A methionine flanked by acidic residues marks this site on a thioesterase from Bacillaceae, here the target of a nanobody (VHH). All structures and rankings below come from computation, and none from experiment.

Target sequence: METIFTLQTQKEDIDSLGHVNNCRYVKFLEDARVNWYEKCGLSLNDFQEMDIGTVVLKMEVLYLKEATLGDHLKVITRPEFLGNTSFVFKQDIYNQFDEHITDAKVTMVMFDTLLRKSIKVIDQFAQYFK

Starting nanobody: QVQLQESGGGLVQAGGSLRLSCAASGTIADYRYAGWYRQAPGKEREFVATILRSGKAFYADSVKGRFTISRDNAKNTVYLQMNSLKPEDTAVYYCAVSLTVTRDDAYWGQGTQVTVSS

Co-folded model of the target and the binder:
């Protein structure tokens, strides 16, 4: 399942050089993953009720082109790989001109917050991985 | 210590309905998670539906809108109402309950056959 999350860059995203701060791209990627989970039927409240979370194990990010104030960005999130307790997203950010801004692979670990351990990826997510 | 017994399987024509039941025995009162899984010949066991203690349900995309999972806590029983059945739904259906939200720690039933003819 591929999702598209859209946003417009705001003043708080911009650094002293007039460009989007590199940490803000990481935030955009995170928001898009939250959106992906919601499309699977899981809200933040559902994570709490199930006593689960996801933890970023590894993030590989290429900053291909700068974004500036007022840009309209699309974050595309798709399942890339399913491990036992881990799963990988491929995430890409494009601007309003369809230019590739960011190329990312994000490795997540499924975590049981009650037992304080990694667990097998839940079925609600796993069904979308090949 | 916990035993699960599925019932309600059988042969049905496409477009028909079946209701599967899963009765649990034993002393475990506090499952966080219950679900139905299925396995067709030559395929891996796949997720069908799950239900939390709260009654919130989750479905595989292939069954959304056709299947409904429910839970009767007084009877310690989980149900799967299967409507608009297709030949692709033919499989052995397994009930599972777990103290976690993952099937790794689940107790499993022996399965009930569902066969959908065209």
């Amino acid at each position: 399942m591929e999702t598209i999350f859209t946003l417009q860059t705001q003043k708080e995203d911009i650094d002293s050089l007039g460009h989007v701060n590199n940490c803000r791209y990481v935030k955009f990627l995170e928001d898009a993953r939250v959106n992906w989970y919601e499309k699977c039927g899981l809200s933040l409240n559902d994570f709490q009720e199930m006593d689960i979370g996801t933890v970023v194990l590894k993030m590989e990010v290429l900053y291909l082109k700068e974004a500036t104030l007022g840009d309209h960005l699309k974050v595309i999130t798709r399942p890339e790989f399913l491990g036992n307790t881990s799963f990988v997203f491929k995430q890409d950010i494009y601007n309003q001109f369809d230019e590739h801004i960011t190329d990312a692979k994000v490795t997540m670990v499924m975590f049981d917050t009650l037992l304080r351990k990694s667990i097998k990826v839940i079925d609600q997510f796993a069904q979308y991985f090949k | 210590q916990v035993q699960l017994q599925e019932s309600g399987g059988g042969l049905v024509q496409a477009g028909g309905s079946l209701r599967l039941s899963c009765a649990a025995s034993g002393t475990i009162a506090d499952y966080r998670y219950a679900g139905w899984y299925r396995q067709a010949p030559g395929k891996e066991r796949e997720f069908v539906a799950t239900i939390l203690r709260s009654g919130k349900a989750f479905y595989a995309d292939s069954v959304k809108g056709r299947f409904t999972i429910s839970r009767d806590n007084a009877k310690n029983t989980v149900y799967l109402q299967m409507n608009s059945l297709k030949p692709e739904d033919t499989a052995v259906y397994y009930c599972a309950v777990s103290l976690t939200v993952t099937r790794d720690d689940a107790y499993w039933g022996q399965g009930t056959q569902v066969t959908v003819s065209s």

Numbering runs sequentially along each chain, with no antibody scheme applied. That methionine, target Met50, lies near Asp46, Glu49 and Asp51, in a stretch facing the nanobody's CDR1 and CDR2 loops. A second target stretch, Ile119 to Tyr128, meets CDR3 and the framework, among other parts. Every change is made in the nanobody.

## Step 1: Positions 32 and 102

Arg32Lys alters a CDR1 residue that forms a salt bridge with target Asp51 and a hydrogen bond to the Met50 backbone. Thr102Ala trims a CDR3 residue resting on target Ile119.

The variant ranks higher and becomes the current lead. Lys32 keeps only the salt bridge, and Ala102 still meets Ile119, so the contacts do not explain the gain.

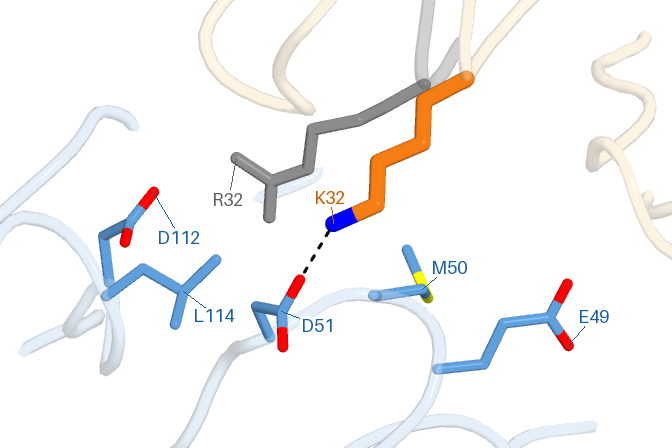
Arg32Lys near target Glu49, Met50 and Asp51, with the old side chain gray, the new one orange and target residues blue. In every panel, a dashed line is a polar contact in that particular model; the text counts only contacts that most of the models share.

## Step 2: Positions 33 and 58

Tyr33Trp enlarges a CDR1 residue that now lies against target Met50 and hydrogen-bonds to its backbone. Phe58Asn removes a CDR2 ring covering target Leu42, Asp46 and Gln124.

This pair ranks lower and is dropped. Trp33 finds no stable partner and Asn58 retains only Gln124, so either loss could be responsible.

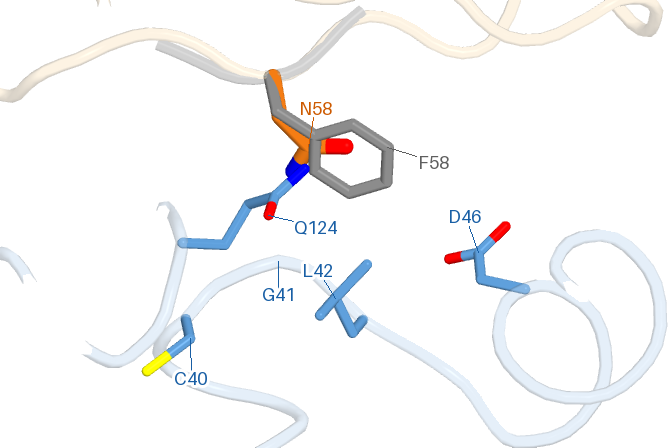
Phe58Asn beside target Leu42, Asp46 and Gln124.

## Step 3: Positions 32 and 101

Lys32Arg restores arginine opposite target Asp51, while Val101Phe enlarges a CDR3 residue seated on target Ile52 and Ile122.

The result ranks far lower. Arg32 keeps the salt bridge, but Phe101 leaves Ile52 and lies across Met50, Ile122 and Gln124. The ring may be too bulky for the valine's place.

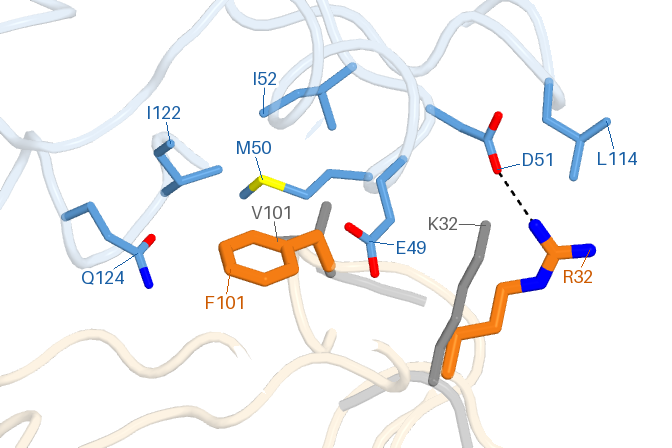
Val101Phe and Lys32Arg with target Met50, Asp51, Ile52 and Ile122.

## Step 4: Positions 56 and 101

In CDR2, Lys56Arg replaces a residue that pairs with target Asp46 and hydrogen-bonds to the Gly41 backbone. Val101Pro replaces the valine on target Ile52 and Ile122.

Together they rank higher, and both enter the current lead. Arg56 preserves those polar bonds, Pro101 meets the same isoleucines, and binder Ala102 gains contact with target Lys120. Proline may stiffen CDR3 in a useful shape, although its effect cannot be separated from arginine's.

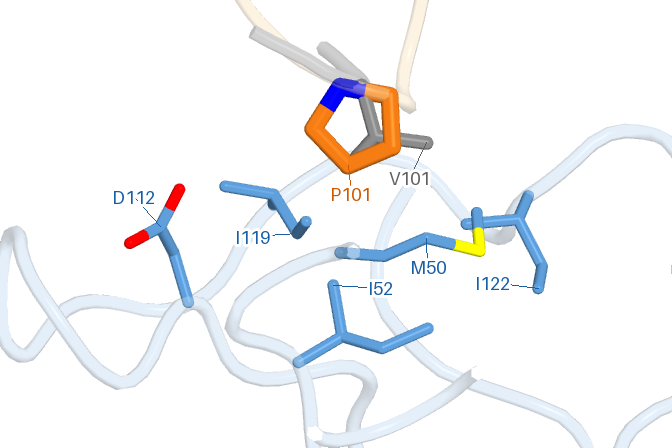
Val101Pro beside target Met50, Ile52 and Ile122.

## Step 5: Positions 103 and 104

Arg103Phe and Asp104Glu change CDR3 residues that only graze target Asp123 and Lys120, respectively.

The design ranks higher and takes over as the current lead. Phe103 has no lasting target contact, while Glu104 settles against Lys120. Glutamate's longer reach may help, as may removing a positive charge near that lysine.

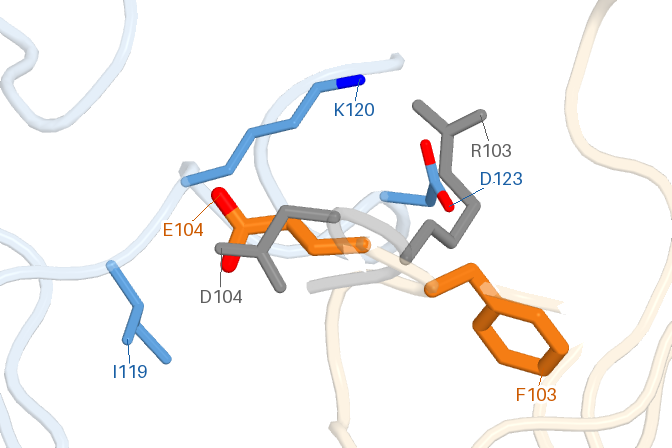
Asp104Glu and Arg103Phe near target Ile119, Lys120 and Asp123.

## Step 6: Positions 33 and 56

Tyr33Trp replaces the tyrosine on target Met50, and Arg56Asp reverses the charge of the residue bonded to target Gly41 and Asp46.

The variant ranks far lower and cannot be placed reliably on the target. Repulsion between Asp56 and target Asp46 plausibly compounds the loss of the tyrosine.

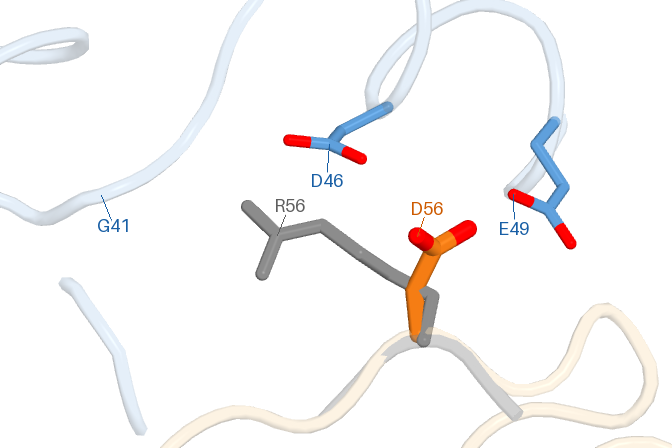
Arg56Asp, overlaid on the earlier design's pose, near target Gly41, Asp46 and Glu49.

## Step 7: Positions 33 and 52

Tyr33Arg and Leu52Arg put arginines where the tyrosine meets target Met50 and a CDR2 leucine leans on target Glu49.

This combination ranks far lower, with no dependable model of the complex. Although the patch is acidic, long charged side chains may be poor substitutes for aromatic and aliphatic packing.

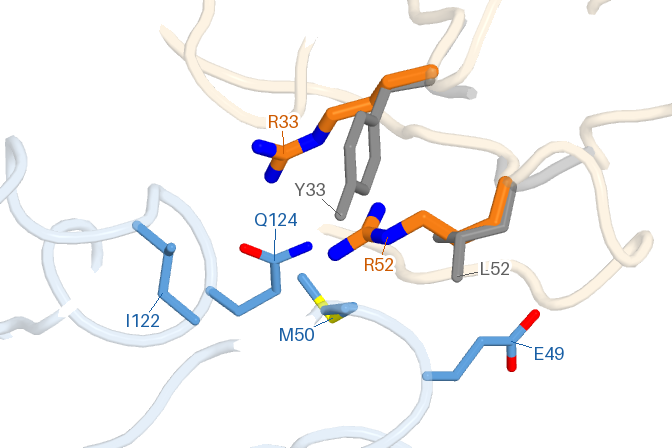
Leu52Arg and Tyr33Arg, overlaid on the earlier design's pose, near target Glu49 and Met50.

## Step 8: Positions 54 and 58

Ser54Tyr replaces a CDR2 serine hydrogen-bonded to target Glu49. Phe58Leu shrinks the residue spanning target Leu42, Asp46, Met50 and Gln124.

The pair ranks far lower. Tyr54 makes no persistent contact, Leu58 loses Asp46, and binder Leu52 and Phe47 part from target Glu49 and Gln127, respectively. These scattered losses suggest a disturbed fit across the interface.

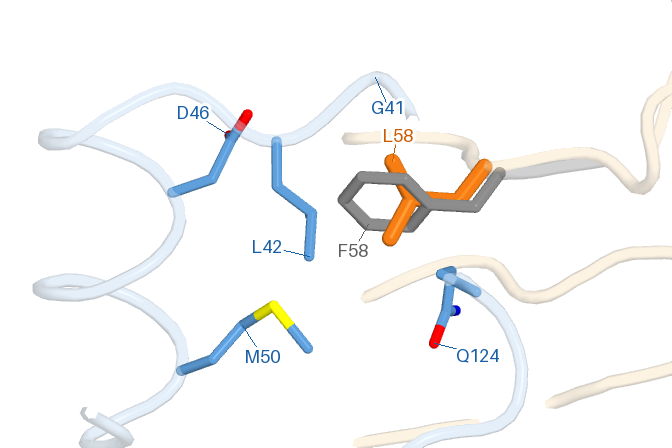
Phe58Leu among target Leu42, Asp46, Met50 and Gln124.

## Step 9: Positions 50 and 102

Thr50Tyr enlarges a CDR2 residue that just brushes target Gln124, and Ala102Asp acidifies the position against target Lys120.

The design ranks lower. Yet Tyr50 reaches target Met50 and hydrogen-bonds to Gln124, while Asp102 bonds to the Lys120 backbone. The added contacts do not explain the drop, though stripping water from polar groups may carry a cost.

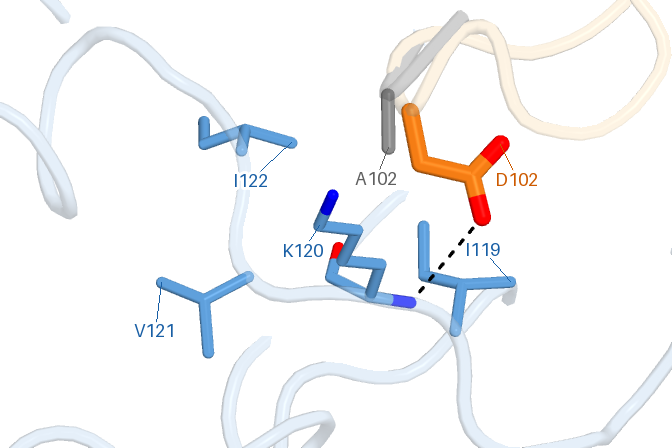
Ala102Asp beside target Ile119, Lys120 and Ile122.

## Step 10: Positions 32 and 56

Lys32Arg changes the residue bonded to target Asp51 and the Glu49 backbone. Arg56Glu changes the partner of target Gly41 and Asp46.

A lower rank follows. Arg32 keeps the lysine's contacts, whereas Glu56 loses the arginine's bonds and sits near target Asp46 and Glu49. Charge repulsion is the likely cause.

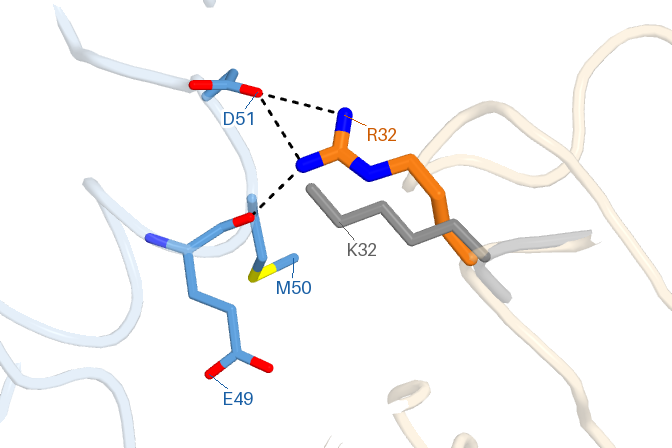
Lys32Arg near target Glu49, Met50 and Asp51.

## Step 11: Positions 101 and 102

Pro101Val returns valine to the position on target Ile52 and Ile122, and Ala102Tyr enlarges its neighbor on target Lys120.

The variant ranks lower. Val101 trades Ile122 for Met50, Tyr102 reaches target Asp112 and Ile119, and binder Glu104 moves from Lys120 to target Lys117. CDR3 appears to adopt a less favorable arrangement.

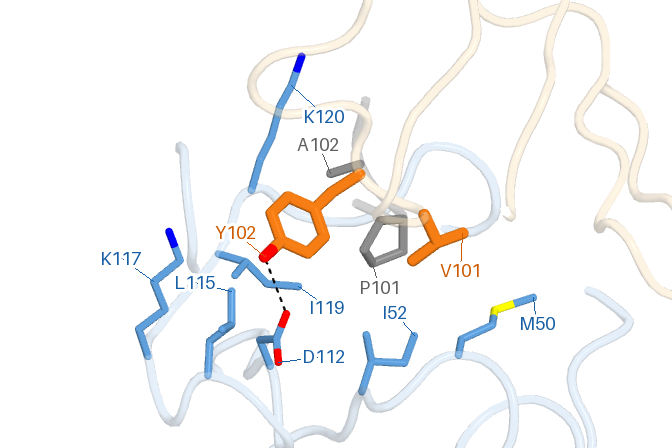
Ala102Tyr and Pro101Val with target Met50, Ile52, Asp112, Ile119 and Lys120.

## Step 12: Positions 33 and 104

Tyr33Leu removes the ring and hydroxyl that engage target Met50, while Glu104Asp shortens the side chain on target Lys120.

These changes rank lower. Asp104 still touches Lys120 and adds a hydrogen bond to its backbone, but Leu33 has no stable contact. Losing the tyrosine seems the likelier cause.

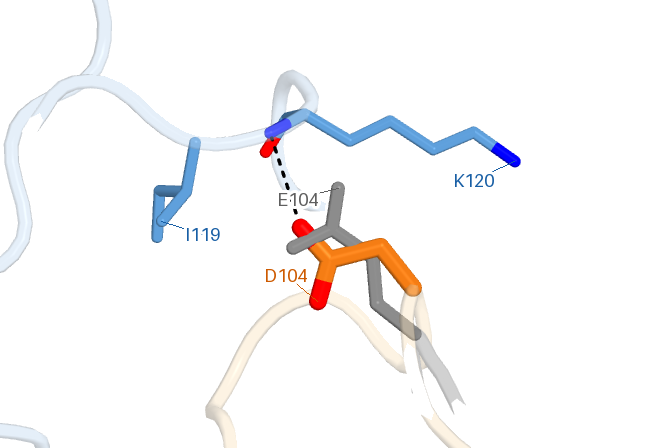
Glu104Asp beside target Ile119 and Lys120.

## Step 13: Positions 100 and 102

Thr100Ser alters a CDR3 residue with no regular target partner, and Ala102Ser adds a hydroxyl next to target Lys120.

The rank is essentially unchanged, and the current lead stays. Ser100 remains free and Ser102 keeps Lys120, suggesting that small side chains are tolerated here.

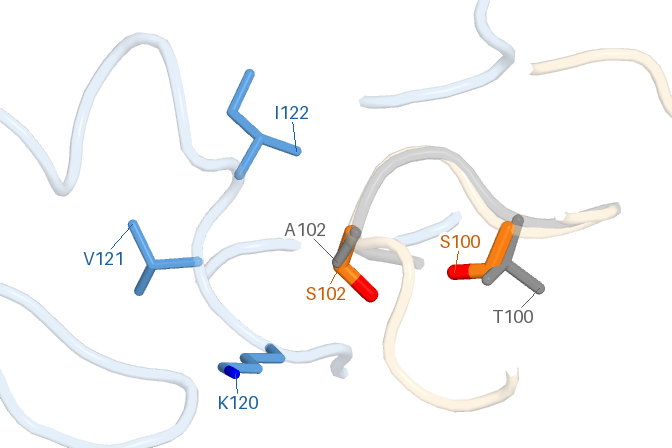
Ala102Ser and Thr100Ser near target Lys120, Val121 and Ile122.

## Step 14: Positions 50 and 56

Thr50Ser trims the residue skimming target Gln124. Arg56Tyr puts a neutral ring in place of the arginine bonded to target Gly41 and Asp46.

The design ranks far lower, and its position on the target is uncertain. Loss of the Asp46 salt bridge is a plausible reason, consistent with the acidic replacements at binder position 56.

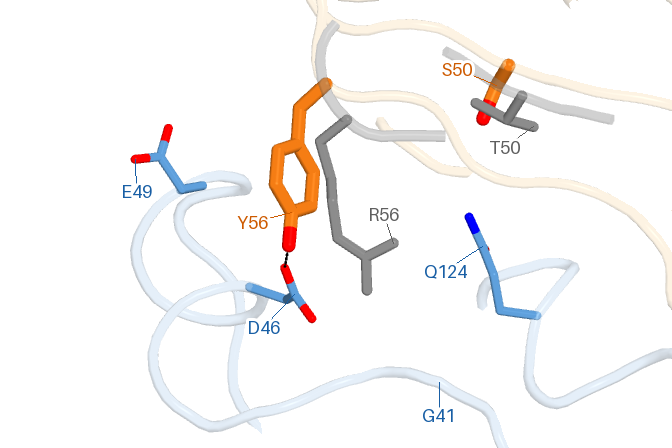
Arg56Tyr and Thr50Ser with target Gly41, Asp46, Glu49 and Gln124.

## Step 15: Positions 32 and 50

Lys32Asn removes the lysine bonded to target Asp51 and the Glu49 backbone, while Thr50His enlarges the residue at the edge of target Gln124.

The variant ranks about level with the current lead and is not kept. Asn32 loses steady contact, while His50 rests on target Asp123 and hydrogen-bonds to Gln124. Either the lysine's bonds are dispensable or histidine offsets their loss.

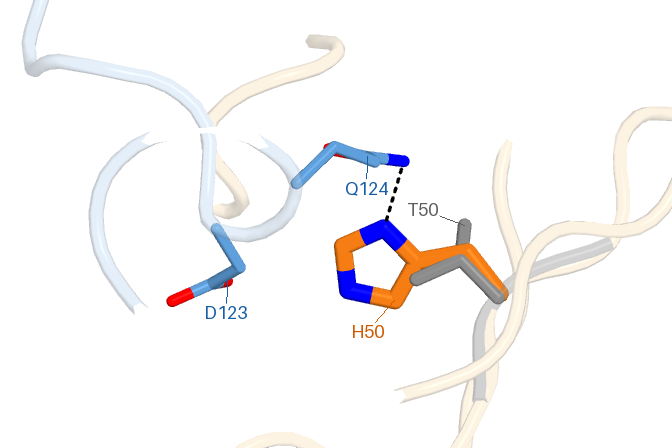
Thr50His beside target Asp123 and Gln124.

## The resulting design

The best design is the one from step 5, which ranks far higher than the start and has a confidently predicted interface. It carries Arg32Lys, Lys56Arg, Val101Pro, Thr102Ala, Arg103Phe and Asp104Glu.

Final nanobody: QVQLQESGGGLVQAGGSLRLSCAASGTIADYKYAGWYRQAPGKEREFVATILRSGRAFYADSVKGRFTISRDNAKNTVYLQMNSLKPEDTAVYYCAVSLTPAFEDAYWGQGTQVTVSS

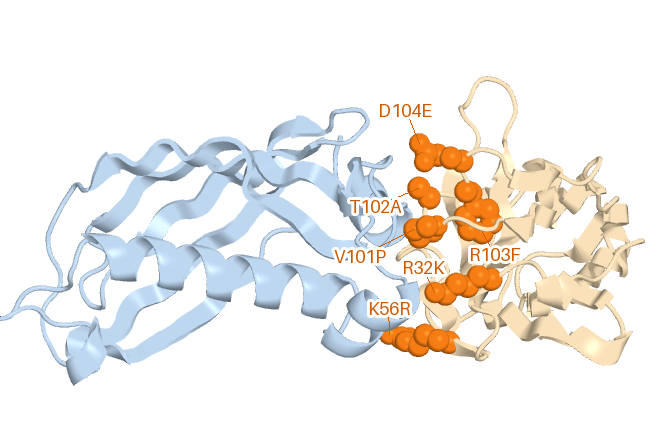
The final complex, with the target pale blue, the nanobody pale orange and side chains that differ from the start as orange spheres.

## What the predictions favor

Because the changes come in pairs, preferences at single positions are inferences. Around target Met50, the predictions favor binder Tyr33, which both packs and hydrogen-bonds, and the broad ring of Phe58. The acidic patch suits a positive residue at binder position 56, facing target Asp46, with binder Leu52 and Ser54 against Glu49. Binder Lys32 complements target Asp51 but may be replaceable.

In CDR3, the predictions favor a compact Pro101 on target Ile52 and Ile122, with a small residue at 102 and Glu104 beside target Lys120. Framework residues Tyr37, Phe47 and Asp61 cover the target helix from Asp123 to Tyr128, although no step tests them.

The changes to avoid are acidic or aromatic residues at binder position 56, replacement of Tyr33 or Phe58, bulky rings at 54, 101 or 102, and added charge at 52 or 102.